Side-chain changes in a minibinder against a Globicatella PTS EIIB domain

The target is a PTS EIIB type-1 domain-containing protein from Globicatella.

Target sequence: MSSKEIAAEIISAVGKTNIKEVTHCATRIRFNVENKKIIAKSNIEALDVVKGTLILNNQFQVFIELSEIQSIYDAILEIVQ

Starting minibinder sequence: MREVAERLRAILERRGLRVSGVEYDSPRAVTLLVPASEDPEPVIDAVAMYMYRVLGLTRVRFEADELELTAGRKVIRIRWEGENLQ

Folding the sequences together gives this model.
């Protein structure tokens, strides 16, 4: 799957209108969301580049393969502006 | 696993992050005990990066107040403990 396709799957699982802000660090993409309970975590965890997910600091965080984080983050921004 | 735990402890301590203890759960699994007062973000970053670069991170799960990071058969857990605030 391309970074754009992966980003689209993640956004769909989190809910595009549920997303308030997206950031990233070296190992994770982080979502500030309206409602953590509506996130379809299993759909995200099924993606090969995703190693797991975590709720931390009131954020939904996604562990992404190191080589893919920047490209997936960039693609997410294109979708959510 | 003692060598892995010692390296992770050294990595965290070089970054100014405390490891208050290590539990050797099994031959393939260790738990790093971290004070709840430590910021979890840099701890997770450092451990996950080590797992990615050195051991080959395959899965991350959060269960029972522990973060579990798996690399093949090896398991590193991080537990944040309130008693470490005393």
């Amino acid at each position: 799957m391309s970074s754009k396709e992966i980003a689209a799957e993640i956004i769909s699982a989190v809910g595009k209108t549920n997303i308030k802000e997206v950031t990233h660090c070296a190992t994770r993409i982080r979502f500030n969301v309206e409602n953590k309970k509506i996130i379809a975590k299993s759909n995200i965890e099924a993606l090969d580049v995703v190693k797991g997910t975590l709720i931390l600091n009131n954020q939904f965080q996604v562990f992404i393969e190191l080589s893919e984080i920047q490209s997936i983050y960039d693609a997410i921004l294109e979708i959510v502006q | 696993m003692r060598e892995v735990a010692e390296r992770l402890r050294a990595i965290l301590e070089r970054r100014g992050l405390r490891v208050s203890g290590v539990e050797y759960d099994s031959p393939r699994a260790v738990t790093l005990l971290v004070p709840a007062s430590e910021d979890p973000e840099p701890v997770i970053d450092a451990v996950a990066m080590y797992m990615y670069r050195v051991l080959g991170l395959t899965r991350v799960r959060f269960e029972a107040d522990e973060l579990e990071l798996t690399a093949g058969r090896k398991v590193i857990r991080i537990r944040w403990e309130g008693e470490n605030l005393q």

All structures, and every gain or loss in binding described here, come from computation and have not been checked by experiment.

The first design applies I44E/R59Y/F62M to the starting binder, which serves as the template until a design improves on it. It comes out far behind in the prediction. In the template, Ile44 on the binder's second helix lies against target Arg28 and Phe63, while on the third strand Arg59 grazes target Lys51 and Phe62 meets target Leu54. The variant has no reliable pose. A charge beside Phe63 may be costly, but the three effects cannot be separated.

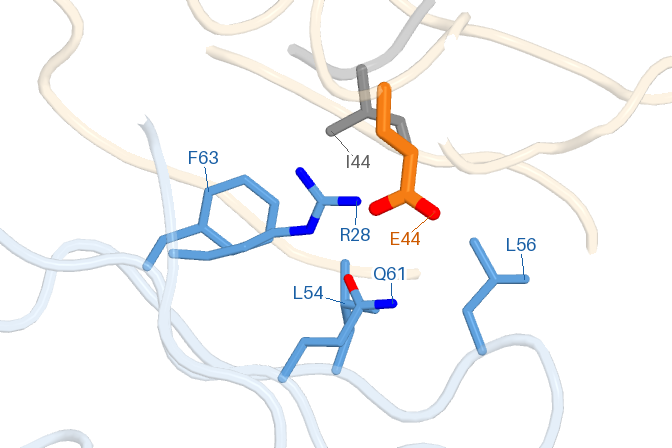
I44E near target Arg28, Leu54, Leu56, Gln61 and Phe63, with the old side chain gray, the new one orange and target residues blue. The close-ups each come from a single predicted structure, whose polar contacts are dashed; the discussion ignores those that don't recur across predictions.

M49A, on the second helix, also falls far behind the template. Binder Met49 rests against target Leu66, whereas alanine only brushes target Thr27. The lost hydrophobic contact is a plausible cause in this template.

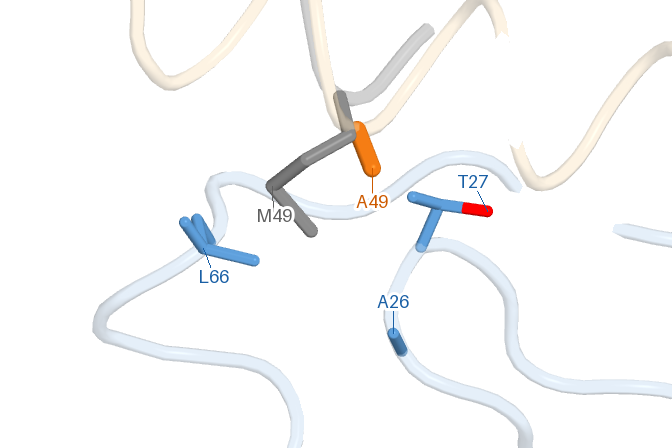
M49A with target Ala26, Thr27 and Leu66.

With V60S, the prediction puts the binder far behind. Val60, on the third strand, forms a backbone-to-backbone hydrogen bond with target Lys51 and sets its side chain against Lys51 and target Phe63. The serine variant cannot be placed with confidence. Small and polar, serine probably covers this surface poorly and supports the strand less well.

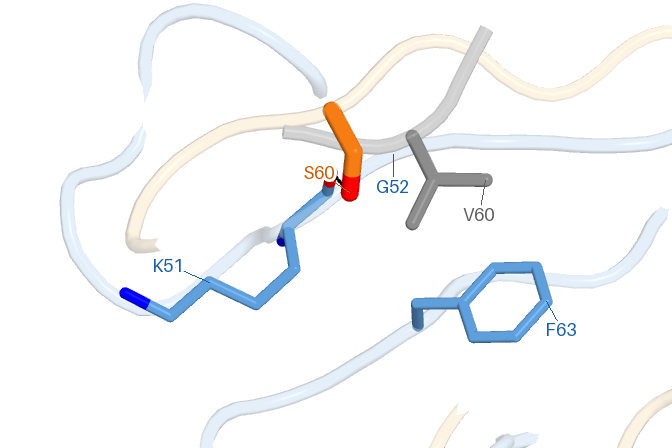
V60S with target Lys51, Gly52 and Phe63.

Y52M comes out ahead in the prediction. Tyr52, on the second helix, touches target Thr27, Lys51, Glu65 and Leu66 and hydrogen-bonds to the backbone of target Ile64. Methionine keeps only Thr27 and Leu66, but binder Ala48 now reaches target Phe63. The flexible side chain may let the helix settle better than the rigid ring does, outweighing the lost bond. This design becomes the template.

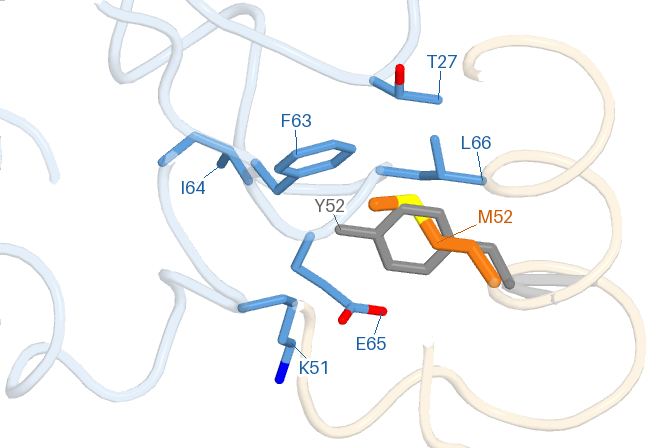
Y52M with target Thr27, Lys51, Phe63, Ile64, Glu65 and Leu66.

V60I leaves the binder far behind the new template. Isoleucine preserves valine's backbone bond and its contacts with target Lys51 and Phe63, and adds target Gly52. Elsewhere, binder Glu41 gains contact with target Asn57, while binder Ile44 loses target Arg28. The extra carbon may disturb the seating of the neighboring helix, though these modest shifts do not fully explain so large a drop.

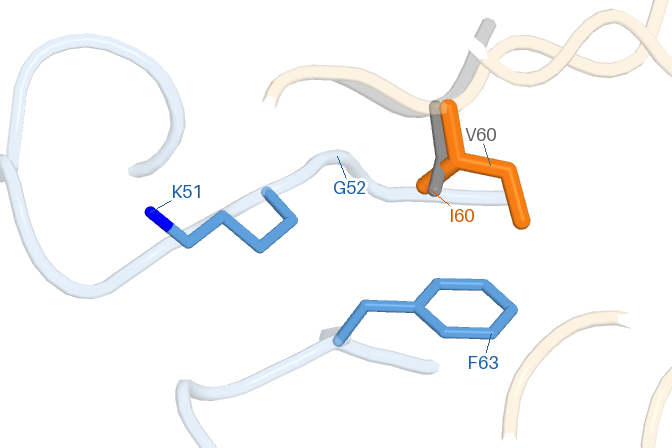
V60I with target Lys51, Gly52 and Phe63.

The design carrying V60H lands far behind as well. Where valine fits against target Lys51 and Phe63, histidine brings a larger, polar ring, and no dependable pose emerges. Taken with serine and isoleucine, this suggests that the site is selective for both size and hydrophobicity.

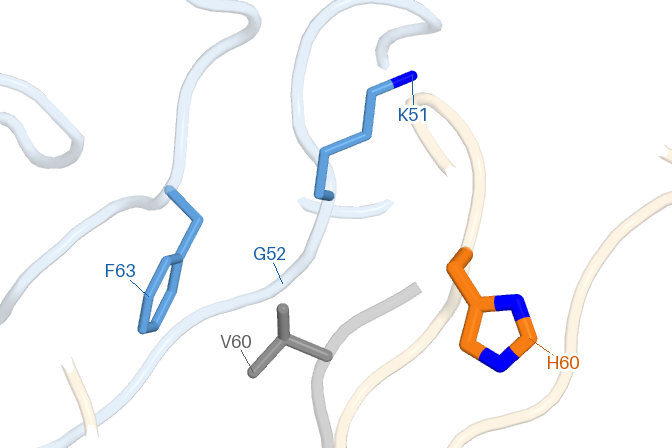
V60H, laid onto the template's pose, with target Lys51, Gly52 and Phe63.

M49A, now made alongside Met52, moves ahead in the prediction. In this template Met49 contacts target Ala26, Thr27 and Leu66, and alanine only skims the latter two. However, binder Asp45 gains contact with target Cys25 and a hydrogen bond to the Thr27 backbone, and binder Met52 reaches target Ile64. The same change was costly alongside Tyr52, so a small residue at 49 seems to help only when its neighbor lets the helix move closer. The template now carries Y52M/M49A.

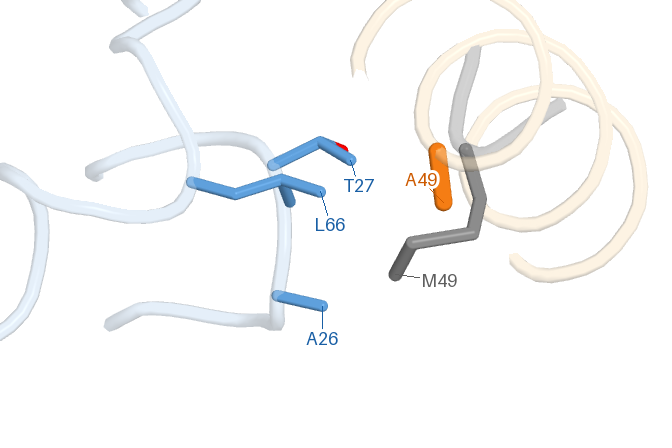
M49A in the Met52 template, with target Ala26, Thr27 and Leu66.

F62L comes out about level with the template. By now binder Phe62 makes only glancing contact with target Leu54, and leucine makes no lasting contact. The ring apparently contributes little here, and the template stays unchanged.

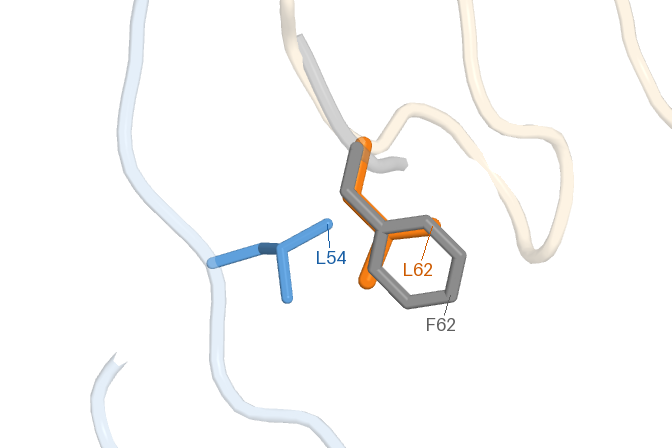
F62L with target Leu54.

For A48N/L57M/V60I, the predicted result is far behind. Binder Ala48 touches target Thr27 and Phe63, but asparagine keeps only Phe63. Loop residue Leu57 leans on target Lys51, a contact methionine does not sustain, and Ile60 loses valine's backbone bond, merely grazing target Lys51 and Gly52. The pose shifts: binder Phe62 finds target Phe63, while Asp45 gives up Cys25 and its hydrogen bonds to Thr27 on the target. V60I was damaging alone, so the roles of the other changes remain uncertain.

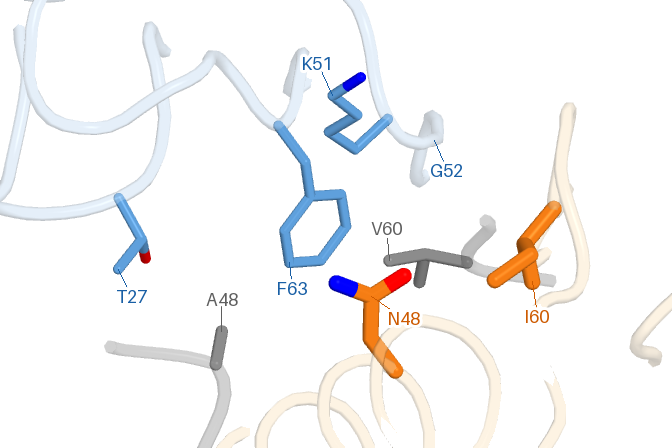
V60I and A48N with target Thr27, Lys51, Gly52 and Phe63.

F62L/E66V/R73E neither gains nor loses appreciably in the prediction. Position 62 trades a faint contact with target Leu54 for one with target Ile55. Binder positions 66, on the fourth strand, and 73, in a loop, have no persistent target contact before or after. These peripheral changes are tolerated but not carried forward.

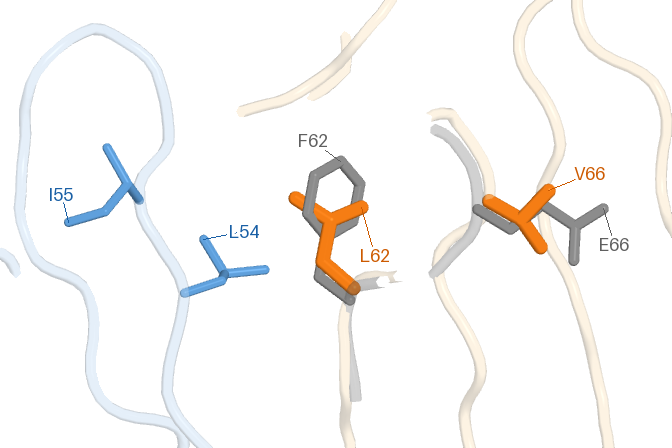
F62L and E66V with target Leu54 and Ile55.

D25P/V47L/K74L comes out far behind. These positions, on the binder's first strand, second helix and fifth strand respectively, have no steady contact with the target in either form. Yet the interface rearranges: binder Met52 exchanges target Phe63 and Ile64 for Lys51, Asp45 loses target Cys25, and Arg53 and Phe62 pick up target Leu66 and Phe63. Strain in the binder's fold, perhaps from proline in a strand, could be responsible, but no change is tested alone.

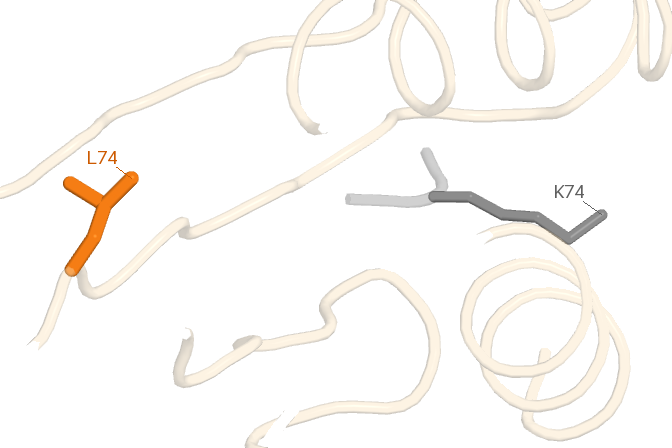
K74L, with the old binder laid onto the new pose and no target residue close enough to draw.

P42A falls behind in the prediction. Neither proline nor alanine at this position, early in the second helix, holds a target contact, so the contacts do not explain the loss. Proline may help fix the start of the helix next to binder Glu41.

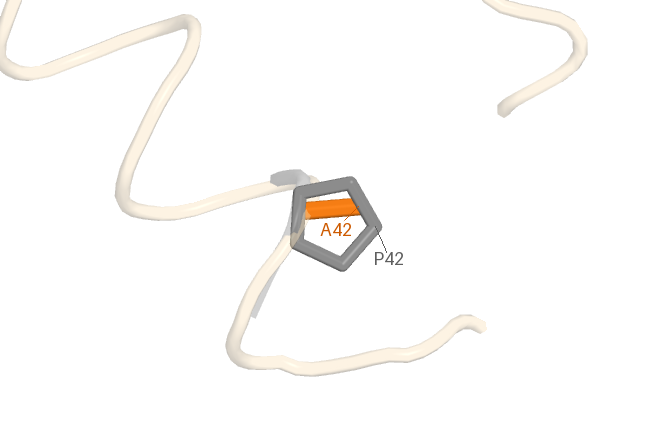
P42A, with no target residue near enough to draw.

On its own, R73E finishes roughly even with the template. Neither arginine nor glutamate in this binder loop engages the target, which fits the indifference to a charge reversal. Arg73 is retained.

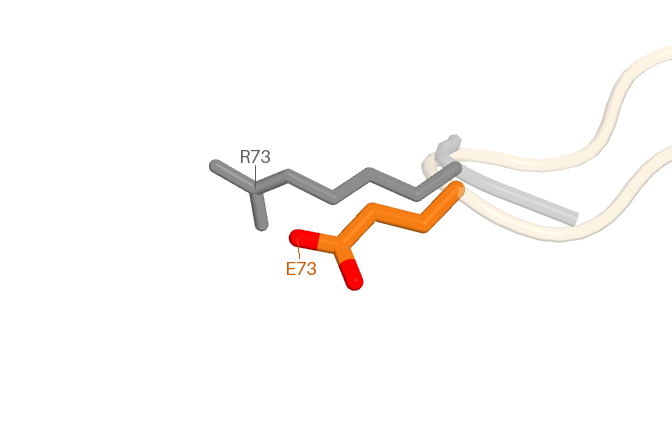
R73E, with no target residue within drawing range.

The prediction places A46L/F62S/E66V ahead. Binder positions 46, on the second helix, and 66 make no stable target contact in either form. Ser62 lightly touches target Thr53 and Leu54, where phenylalanine touched only Leu54, and binder Met52 loses target Phe63. These contacts do not account for the gain. E66V appeared earlier in a neutral combination, but none of the three is isolated, and all enter the template together.

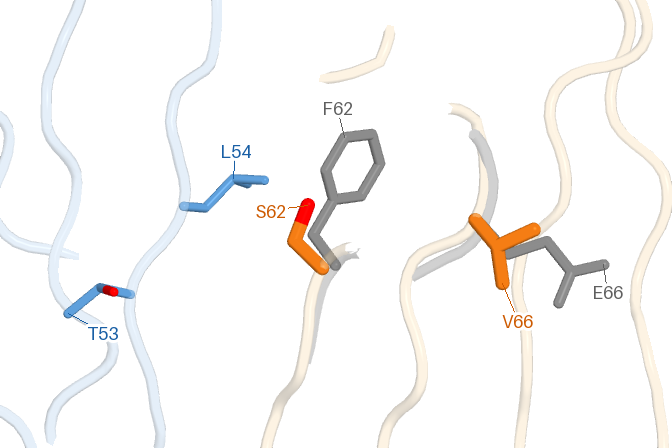
F62S and E66V with target Thr53 and Leu54.

E41L drops far behind in the prediction. Glu41, near the start of the second helix, forms salt bridges with target Arg28 and Arg30, hydrogen-bonds to Asn57 and Gln61, and bonds through the backbone to Arg28. It also lies against target Leu56, the only contact leucine keeps, and binder Met52 loses target Glu65 as well. The likely cost is that a nonpolar side chain leaves this charged and polar cluster without its partner.

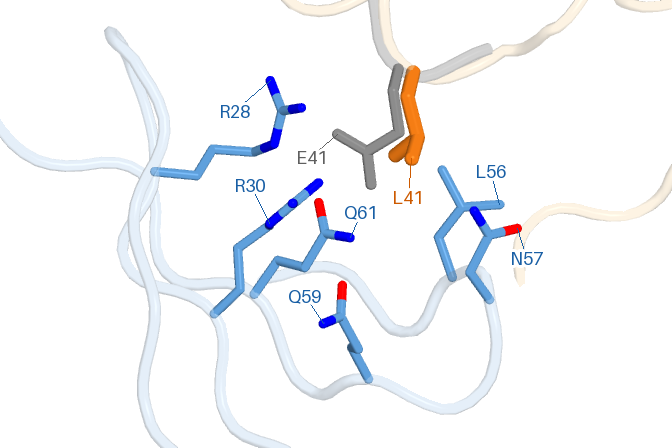
E41L with target Arg28, Arg30, Leu56, Asn57, Gln59 and Gln61.

M52Y/T58D/R73D ends up far behind the template. Tyrosine keeps methionine's contacts with target Thr27, Glu65 and Leu66 and restores the hydrogen bond to the Ile64 backbone. However, binder Asp45 loses its bond to the target's Thr27 backbone, and Ala48 loses target Phe63. Position 58, on the third strand, grazes target Lys51 as either residue, and position 73 remains out of contact. The pattern fits the earlier preference for methionine, although the aspartates may share the blame.

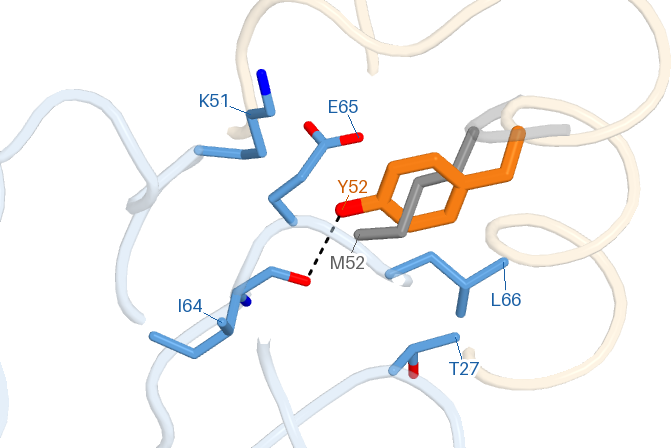
M52Y with target Thr27, Lys51, Ile64, Glu65 and Leu66.

The best design overall carries A46L/M49A/Y52M/F62S/E66V. It comes out far ahead of the starting binder in the prediction, and its interface is modelled with confidence.

Final minibinder sequence: MREVAERLRAILERRGLRVSGVEYDSPRAVTLLVPASEDPEPVIDLVAAYMMRVLGLTRVRSEADVLELTAGRKVIRIRWEGENLQ

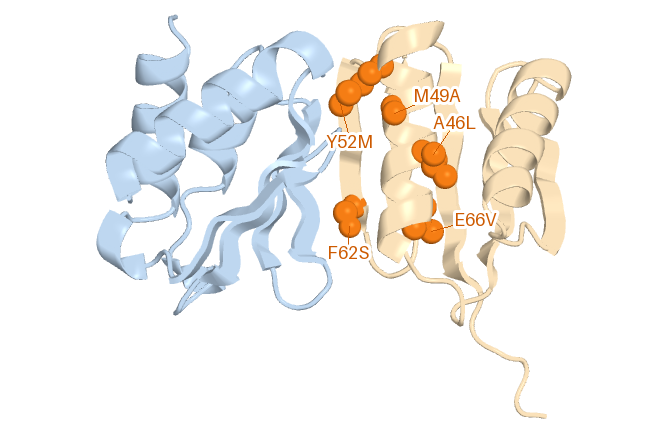
The final complex, with the target pale blue, the binder pale orange and side chains that differ from the start as orange spheres.

For this target, the predictions favor a helix with acidic anchors beside a closely fitted strand. Binder Glu41 supplies a carboxylate to target Arg28, Arg30, Asn57 and Gln61, and replacing it with leucine is strongly disfavored. Asp45, never varied, also pairs with target Arg28 and hydrogen-bonds to Thr27. Nonpolar residues complete the helical face: Pro40 against target Leu56, Ile44 against Arg28 and Phe63, and Ala48 against Thr27 and Phe63. Binder position 52 does better with flexible methionine than with tyrosine, and alanine at 49 is favored with that methionine but not with the original tyrosine.

On the strand, the predictions favor valine at binder position 60, bonded to the backbone of target Lys51 and fitted against Phe63, with Leu57 also resting on Lys51. Serine, isoleucine and histidine at 60 are all to be avoided. At the margins, binder Arg53 meets target Leu66 and binder Leu67 meets target Leu54, while position 62 needs no aromatic ring and position 73 accepts arginine or glutamate. Residues away from the target still call for care, and Pro42 is best kept. Additional contacts alone do not improve predicted binding; the favored designs preserve the acidic anchors and the fit around target Thr27, Lys51 and Phe63.